The binder covered a surface of a bacterial putative nickel-responsive regulator where a helix ran beside a beta strand. The strand offered backbone groups for hydrogen bonding, hydrophobic side chains lay between strand and helix, and histidines and acidic residues dotted the site. All structures and binding effects described here are model predictions, and experiments might show something different.

Target sequence: MSKLTRISISLEEDLQKQFDQVVEEEGYPTRSEAIKSLIRQRLVQREWIKGNLVAGAITMVFDHHVHEVANKLLSVQHDFVDVIVSTQHVHLDHHNCMETIIVKGKPRRIQRLVSELKSIKGLKHQSLVMTTTGKDIA

Starting minibinder, 87 residues: SEEQRRLYARLQRALNRLFEAARRRLERREEGEEDDEDDEEIRRVERELEDLFREMRRKFGGNVSPSFEYVAAHAKKLMRRLEAERQ

Helix 1 of the binder followed the target's strand around Thr87 and His89 and reached the loop carrying Val81 and Asp82. Helix 3 lay against the target's helix around Leu74 and His78. Each step applied one or more swaps to the baseline, meaning the best design up to that point.

The first step was S67D in helix 3, where the serine hydrogen-bonded to the target's His91. The ranking hardly moved. Aspartate kept that bond, added one to target His89 and packed against both histidines and His64. The cost of taking a charged group out of water may have offset the added contacts.

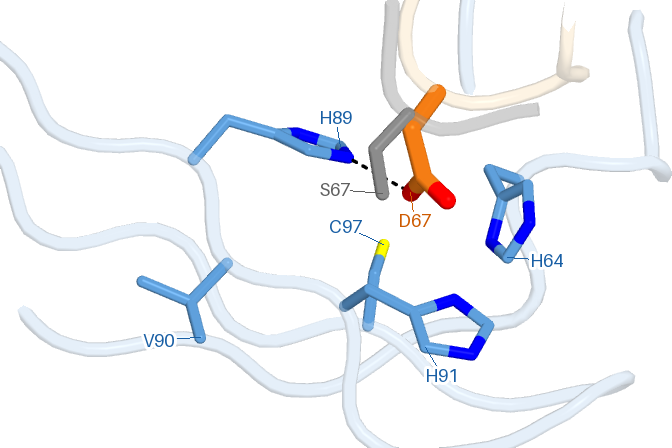
S67D, with the old side chain gray, the new one orange, and target residues including His64, His89 and His91 blue. The close-ups each come from a single predicted structure, whose polar contacts are dashed; a bond that most other predictions lack is treated as absent in the text.

Y8Q replaced a helix 1 tyrosine that hydrogen-bonded to the backbone of target His89. The variant ranked about level with the baseline and was not kept. Glutamine only grazed His89, which suggested that the tyrosine's bond contributed little.

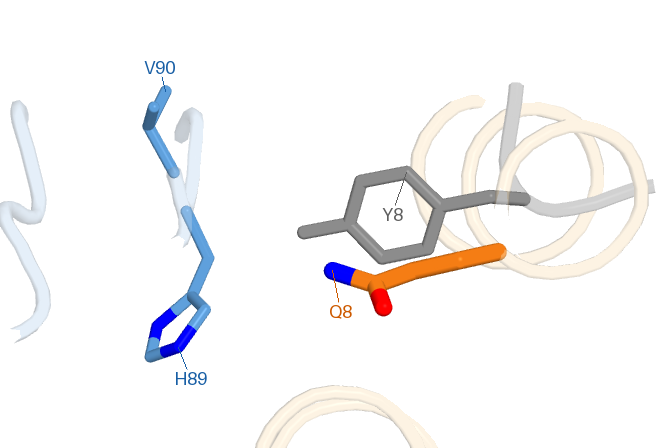
Y8Q beside the target's His89 and Val90.

Q12Y, R23V and H74F came together. The binder's Gln12 had packed against target Gln88 and bonded to the His89 backbone, while its Arg23 lay against target Asp82 and its His74 against target Leu74 and His78. This design ranked far lower. It could not be placed reliably on the target, so no contacts explained the drop, although replacing polar groups at a partly polar site was a plausible cause.

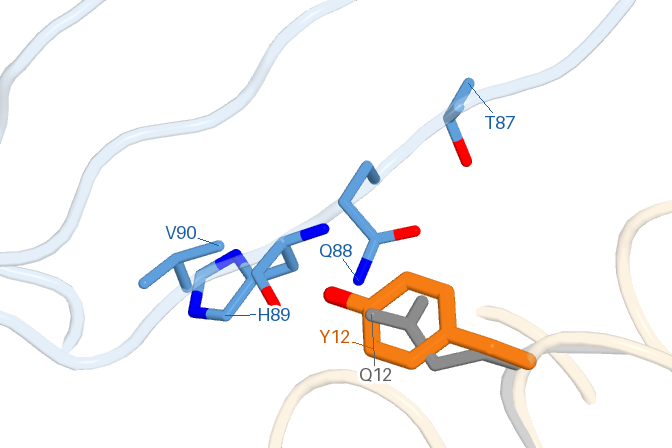
Q12Y laid onto the earlier design's pose, near target Thr87, Gln88 and His89.

F19M changed the helix 1 phenylalanine that rested on the target's Val81, Ile84 and Thr87. The modelled interaction got weaker. Methionine reached Ile84 and Thr87 but not Val81. In helix 3, the binder's Leu78 also left target His78, and its Arg81 lost a salt bridge to target Asp79. A flexible chain probably filled this hydrophobic patch less well than a broad ring.

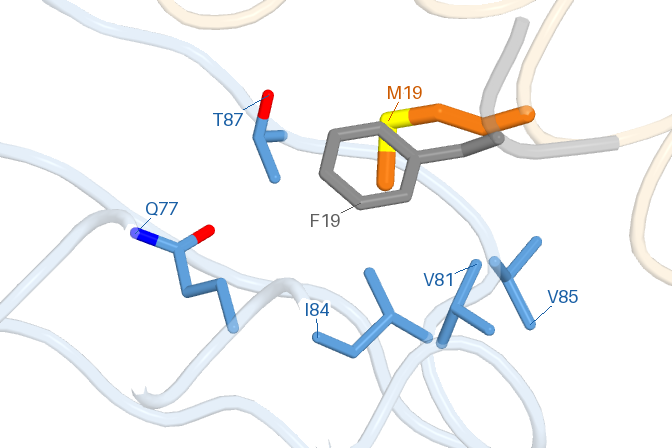
F19M among the target's Val81, Ile84 and Thr87.

F19Y then added a hydroxyl to the same ring on the same patch. The predicted interaction was essentially unchanged, and phenylalanine stayed. Tyrosine held on to target Val81 and Ile84, though not Thr87, so an aromatic ring seemed to preserve the packing that mattered.

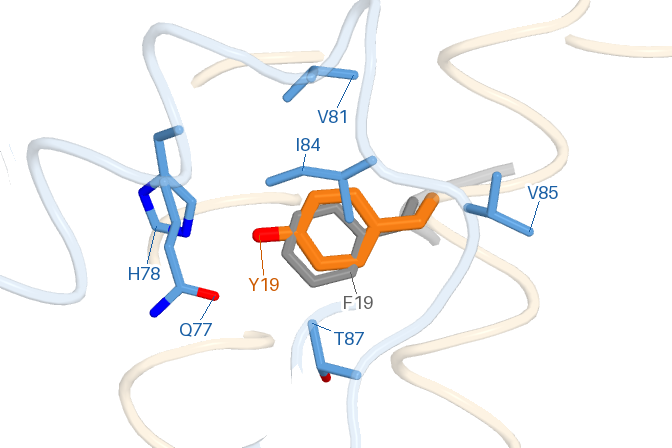
F19Y with target His78, Val81, Ile84 and Thr87.

The next step combined F19M, Y70W and H74Y. Besides the ring on the hydrophobic patch, it replaced the binder's Tyr70, which nestled among target Phe62, Ala70, Leu74, His89 and Glu99 and hydrogen-bonded to that glutamate, and the binder's His74, which met target Leu74 and His78. The result ranked far below the baseline, and no dependable binding position emerged. F19M had already hurt alone, and the larger rings may have crowded helix 3, but their shares could not be separated.

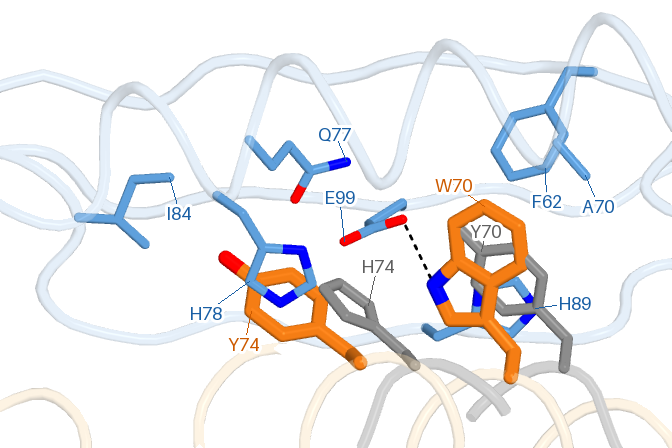
Y70W and H74Y near target Phe62, His78, His89 and Glu99.

S67D returned alongside A73N and K77R, all in helix 3. The serine had bonded to target His91 and the lysine to target Asn71, while the alanine had no lasting partner. The modelled interaction got stronger, and this design became the baseline. The new aspartate again engaged target His64, His89 and His91. The arginine kept the bond to Asn71, and both it and the new asparagine packed against target Leu74. The binder's Gln12 also gained a bond to target Gln88. Since S67D alone had been neutral, the gain presumably came from the other swaps or from the combination.

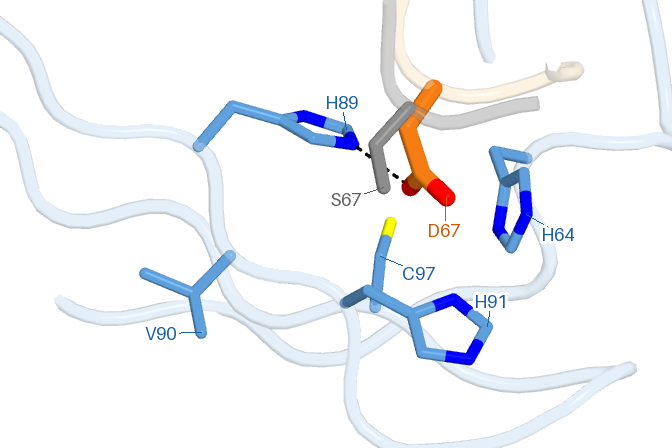
S67D facing the target's His64, His89 and His91.

L78F enlarged a helix 3 leucine that leaned on target His78. It ranked lower than the new baseline. Phenylalanine touched target Leu74 and Val81 as well as His78, and some contacts formed elsewhere, but the binder's Phe19 lost target Val81 and its Pro66 lost target His64 and His65. The added ring may have competed with Phe19 for space and shifted the helix.

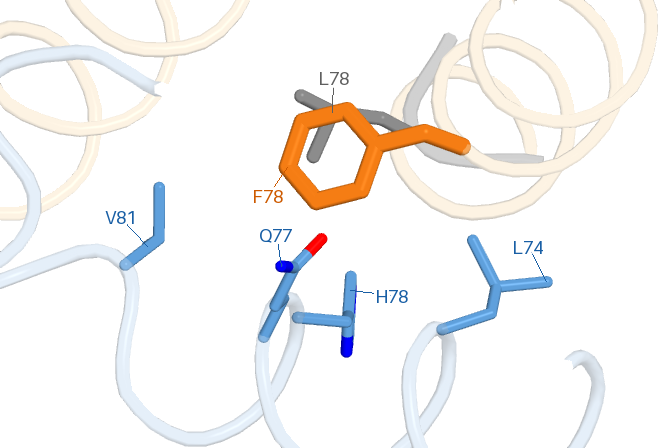
L78F next to target Leu74, His78 and Val81.

With Y8H, histidine took the place of the tyrosine bonded to the target's His89 backbone. No clear change in rank followed, and the baseline stood. Histidine made only faint contact with His89. The binder's Gln12 traded its bond to target Gln88 for packing there and bonds to Thr87, while its Pro66 slipped off target His64. These gains and losses may have cancelled.

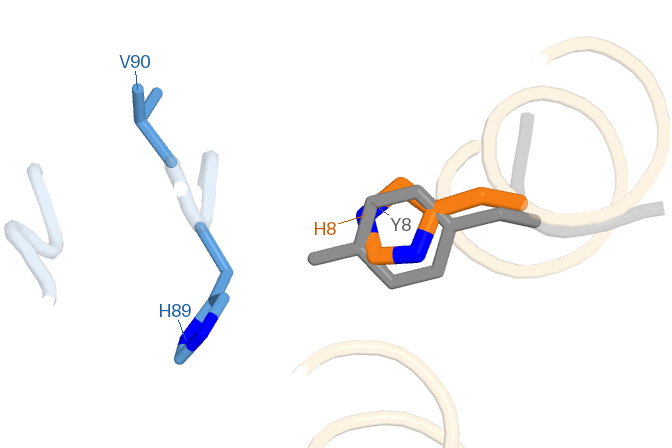
Y8H alongside target His89 and Val90.

F19S put a small polar residue where the ring had covered target Val81, Ile84 and Thr87. The modelled interaction became much weaker. Serine scarcely reached target Ile84 and Val85, and the binder's His74 lost its hold on target His78. As with methionine, the likely problem was poor coverage of the hydrophobic patch, here more severe.

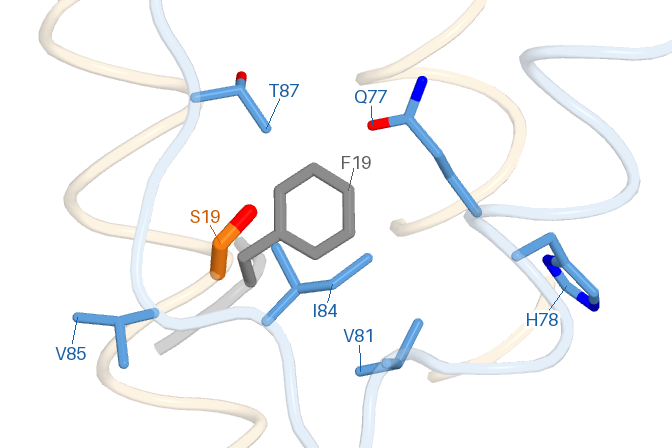
F19S with the target's Val81, Ile84, Val85 and Thr87.

A22R, R77T and L78F were tried as a set. The helix 1 alanine had just brushed target Val81, the arginine had engaged target Asn71 and Leu74, and the leucine had met target His78. The design fell far down the ranking. The binder's new Arg22 and Phe78 both pressed on target Val81, its Thr77 touched target His78 in place of the arginine's partners, and its Arg23 and Leu26 came away from target Asp82. Crowding near Val81 may have lifted helix 1, though only L78F had been tested alone.

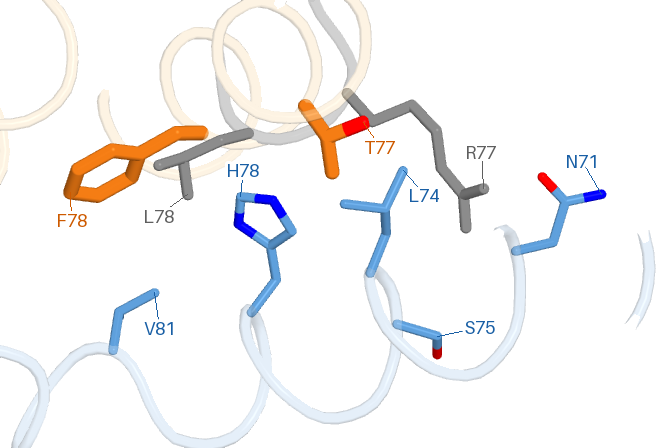
R77T and L78F near target Asn71, Leu74, His78 and Val81.

Q12M removed a helix 1 amide that hydrogen-bonded to target Gln88 and the His89 backbone. Predicted binding stayed about the same, so the swap was not carried forward. Methionine lay against target Thr87 and Gln88, and the binder's Leu15 also reached Thr87. Packing apparently made up for the missing hydrogen bonds.

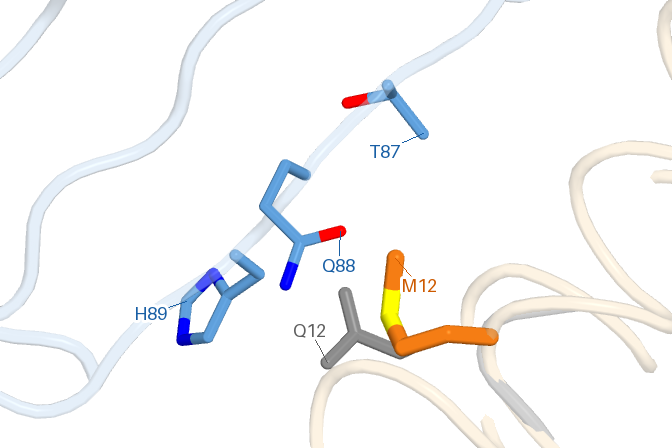
Q12M beside target Thr87, Gln88 and His89.

Another step joined N16S, F19L and P66V. The helix 1 asparagine had touched target Ser86 and bonded to the Thr87 backbone, the phenylalanine had covered the hydrophobic patch, and the helix 3 proline had sat against target His64 and His65. The variant ranked much lower, and its placement on the target was uncertain. Losing the aromatic ring fitted the earlier results at binder position 19, but any of the swaps could have contributed.

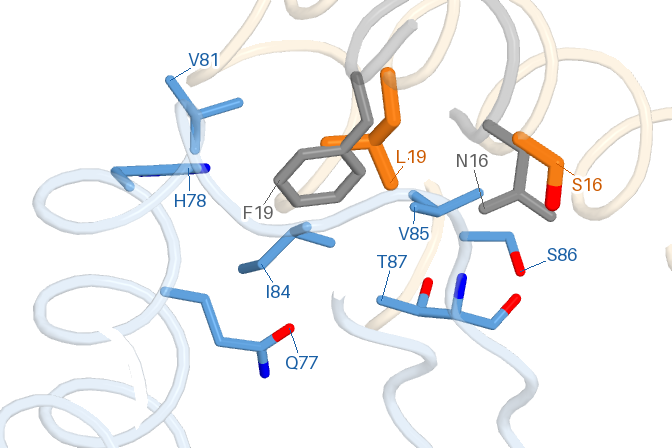
F19L and N16S with target Val81, Ile84, Ser86 and Thr87.

D67T exchanged the aspartate lodged among the target's His64, His89 and His91. This weakened the modelled interaction. Threonine retained only the bond to His91, much like the original serine. The carboxylate therefore seemed useful in this baseline, perhaps because it could bridge neighbouring histidines, even though it had made no clear difference to the starting design.

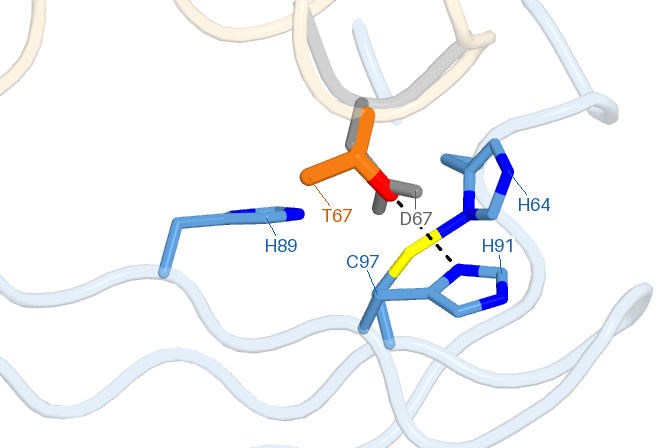
D67T amid the target's His64, His89 and His91.

Q12H, R77W and R81S altered both contacting helices. The glutamine had bonded to target Gln88 and His89, the binder's Arg77 to target Asn71, and its Arg81 had formed the salt bridge with target Asp79. Together the swaps ranked far lower and gave no trustworthy model of the complex. Disturbing several polar anchors at once was a possible cause, with none singled out.

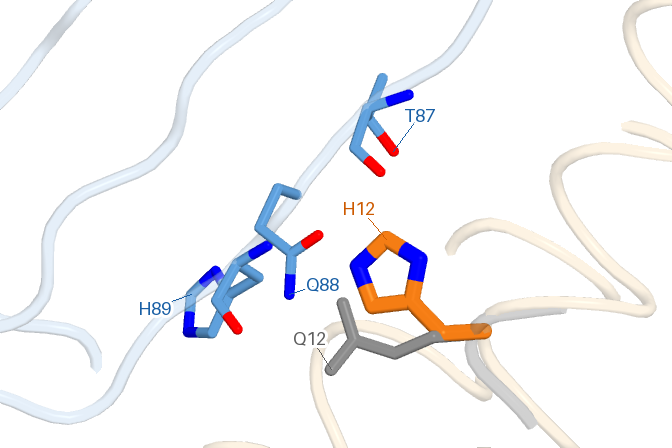
Q12H close to target Thr87, Gln88 and His89.

Y8Q was then applied to the current baseline, in which the tyrosine still bonded to the target's His89 backbone. This time it ranked higher and was carried forward. The glutamine itself hardly met His89, but the binder's Gln12 gave up its bond to target Gln88, packed against it instead, and bonded to the side chain and backbone of target Thr87. A smaller neighbour may have let Gln12 settle along the strand. Y8H had produced the same rearrangement without a gain, however, while also loosening the binder's Pro66, so the contacts offered only a partial explanation.

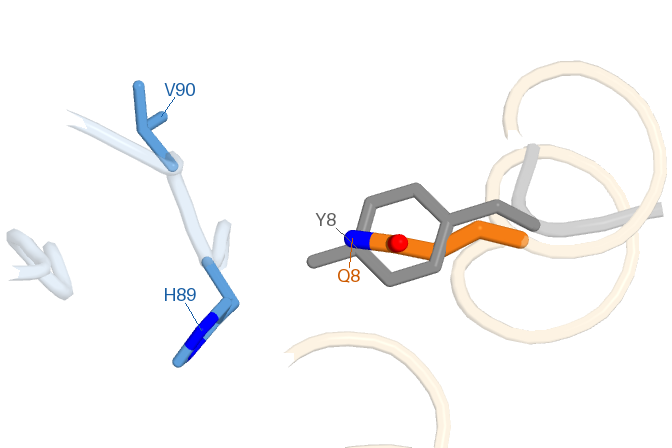
Y8Q shown with target His89 and Val90.

N16Y, R23M and R81E followed. The binder's Asn16 had bonded to the backbone of target Thr87, its Arg23 had touched target Asp82 and bonded to the Ile84 backbone, and its Arg81 had paired with target Asp79. The modelled interaction was far weaker, with no reliable pose to inspect. Lost backbone bonds and a glutamate facing an acidic part of the target were both reasonable suspects.

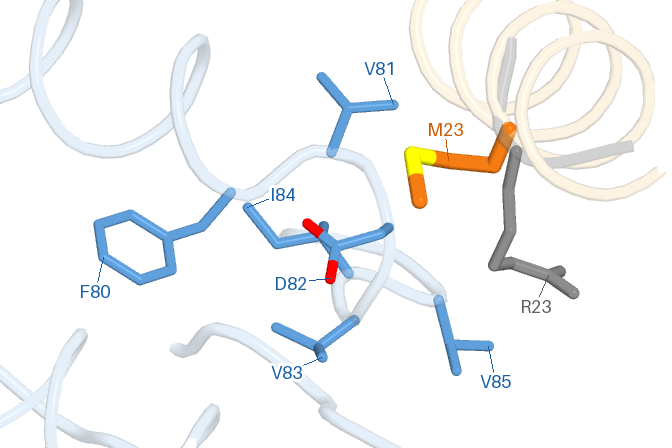
R23M laid onto the earlier design's pose, near target Val81, Asp82 and Ile84.

H74N replaced the helix 3 histidine that packed against target Leu74 and His78 and hydrogen-bonded to the latter. The design ranked higher and became the baseline. Asparagine kept the Leu74 contact and bonded to both Gln77 and His78 of the target. The binder's Tyr70 also gained a bond to target Gln77, and its Phe19 reached target His78. The compact amide probably allowed a closer fit while satisfying nearby polar groups.

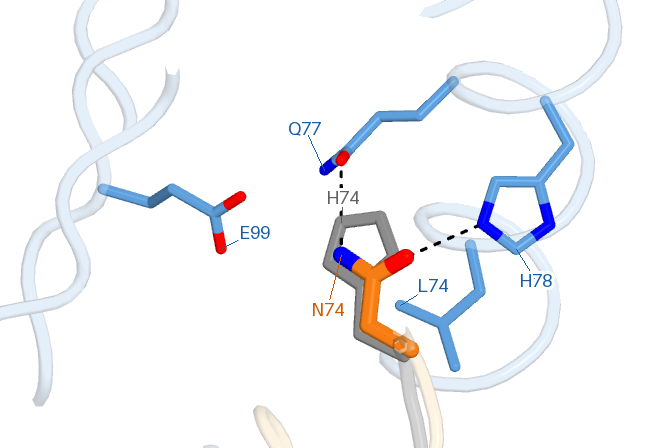
H74N with the target's Leu74, Gln77, His78 and Glu99.

The best design overall carried Y8Q, S67D, A73N, H74N and K77R. It ranked far higher than the start, and its interface was predicted with confidence.

Final sequence: SEEQRRLQARLQRALNRLFEAARRRLERREEGEEDDEDDEEIRRVERELEDLFREMRRKFGGNVSPDFEYVANNAKRLMRRLEAERQ

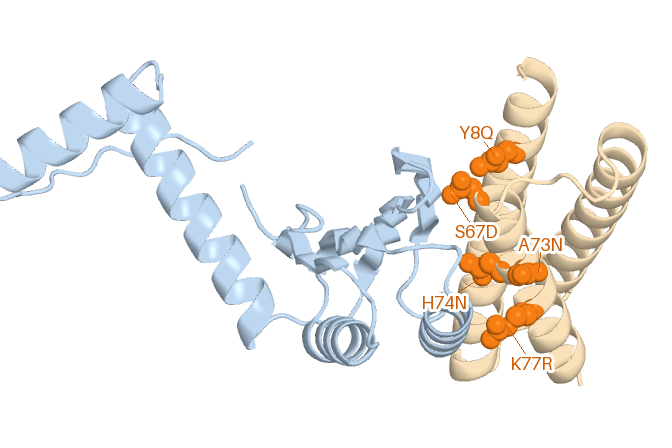
The whole final complex, with the target pale blue, the binder pale orange and the side chains that differ from the start as orange spheres.

On the binder's helix 1, the predictions favored an aromatic ring at position 19, phenylalanine or tyrosine, over target Val81 and Ile84. Amides at binder positions 12 and 16 bonded to the strand's backbone, although methionine was tolerated at 12, and the binder's Arg23 and Leu26 covered target Asp82. Binder position 8 needed little direct contact, and glutamine there helped only after helix 3 had changed.

On helix 3, the favored arrangement had aspartate at 67 among the target's histidines, tyrosine at 70 reaching target Gln77 and Glu99, and a small amide at 74. Arginines at binder positions 77 and 81 met target Asn71 and Asp79, though their individual worth, like that of the binder's Tyr70 and Asn73, was never isolated. The predictions disfavored a nonaromatic residue at binder position 19, phenylalanine at 78 and threonine in place of the aspartate at 67. Most sets of swaps that replaced several established contacts at once also ranked far lower, and the exception kept its hydrogen-bond partners while adding new contacts.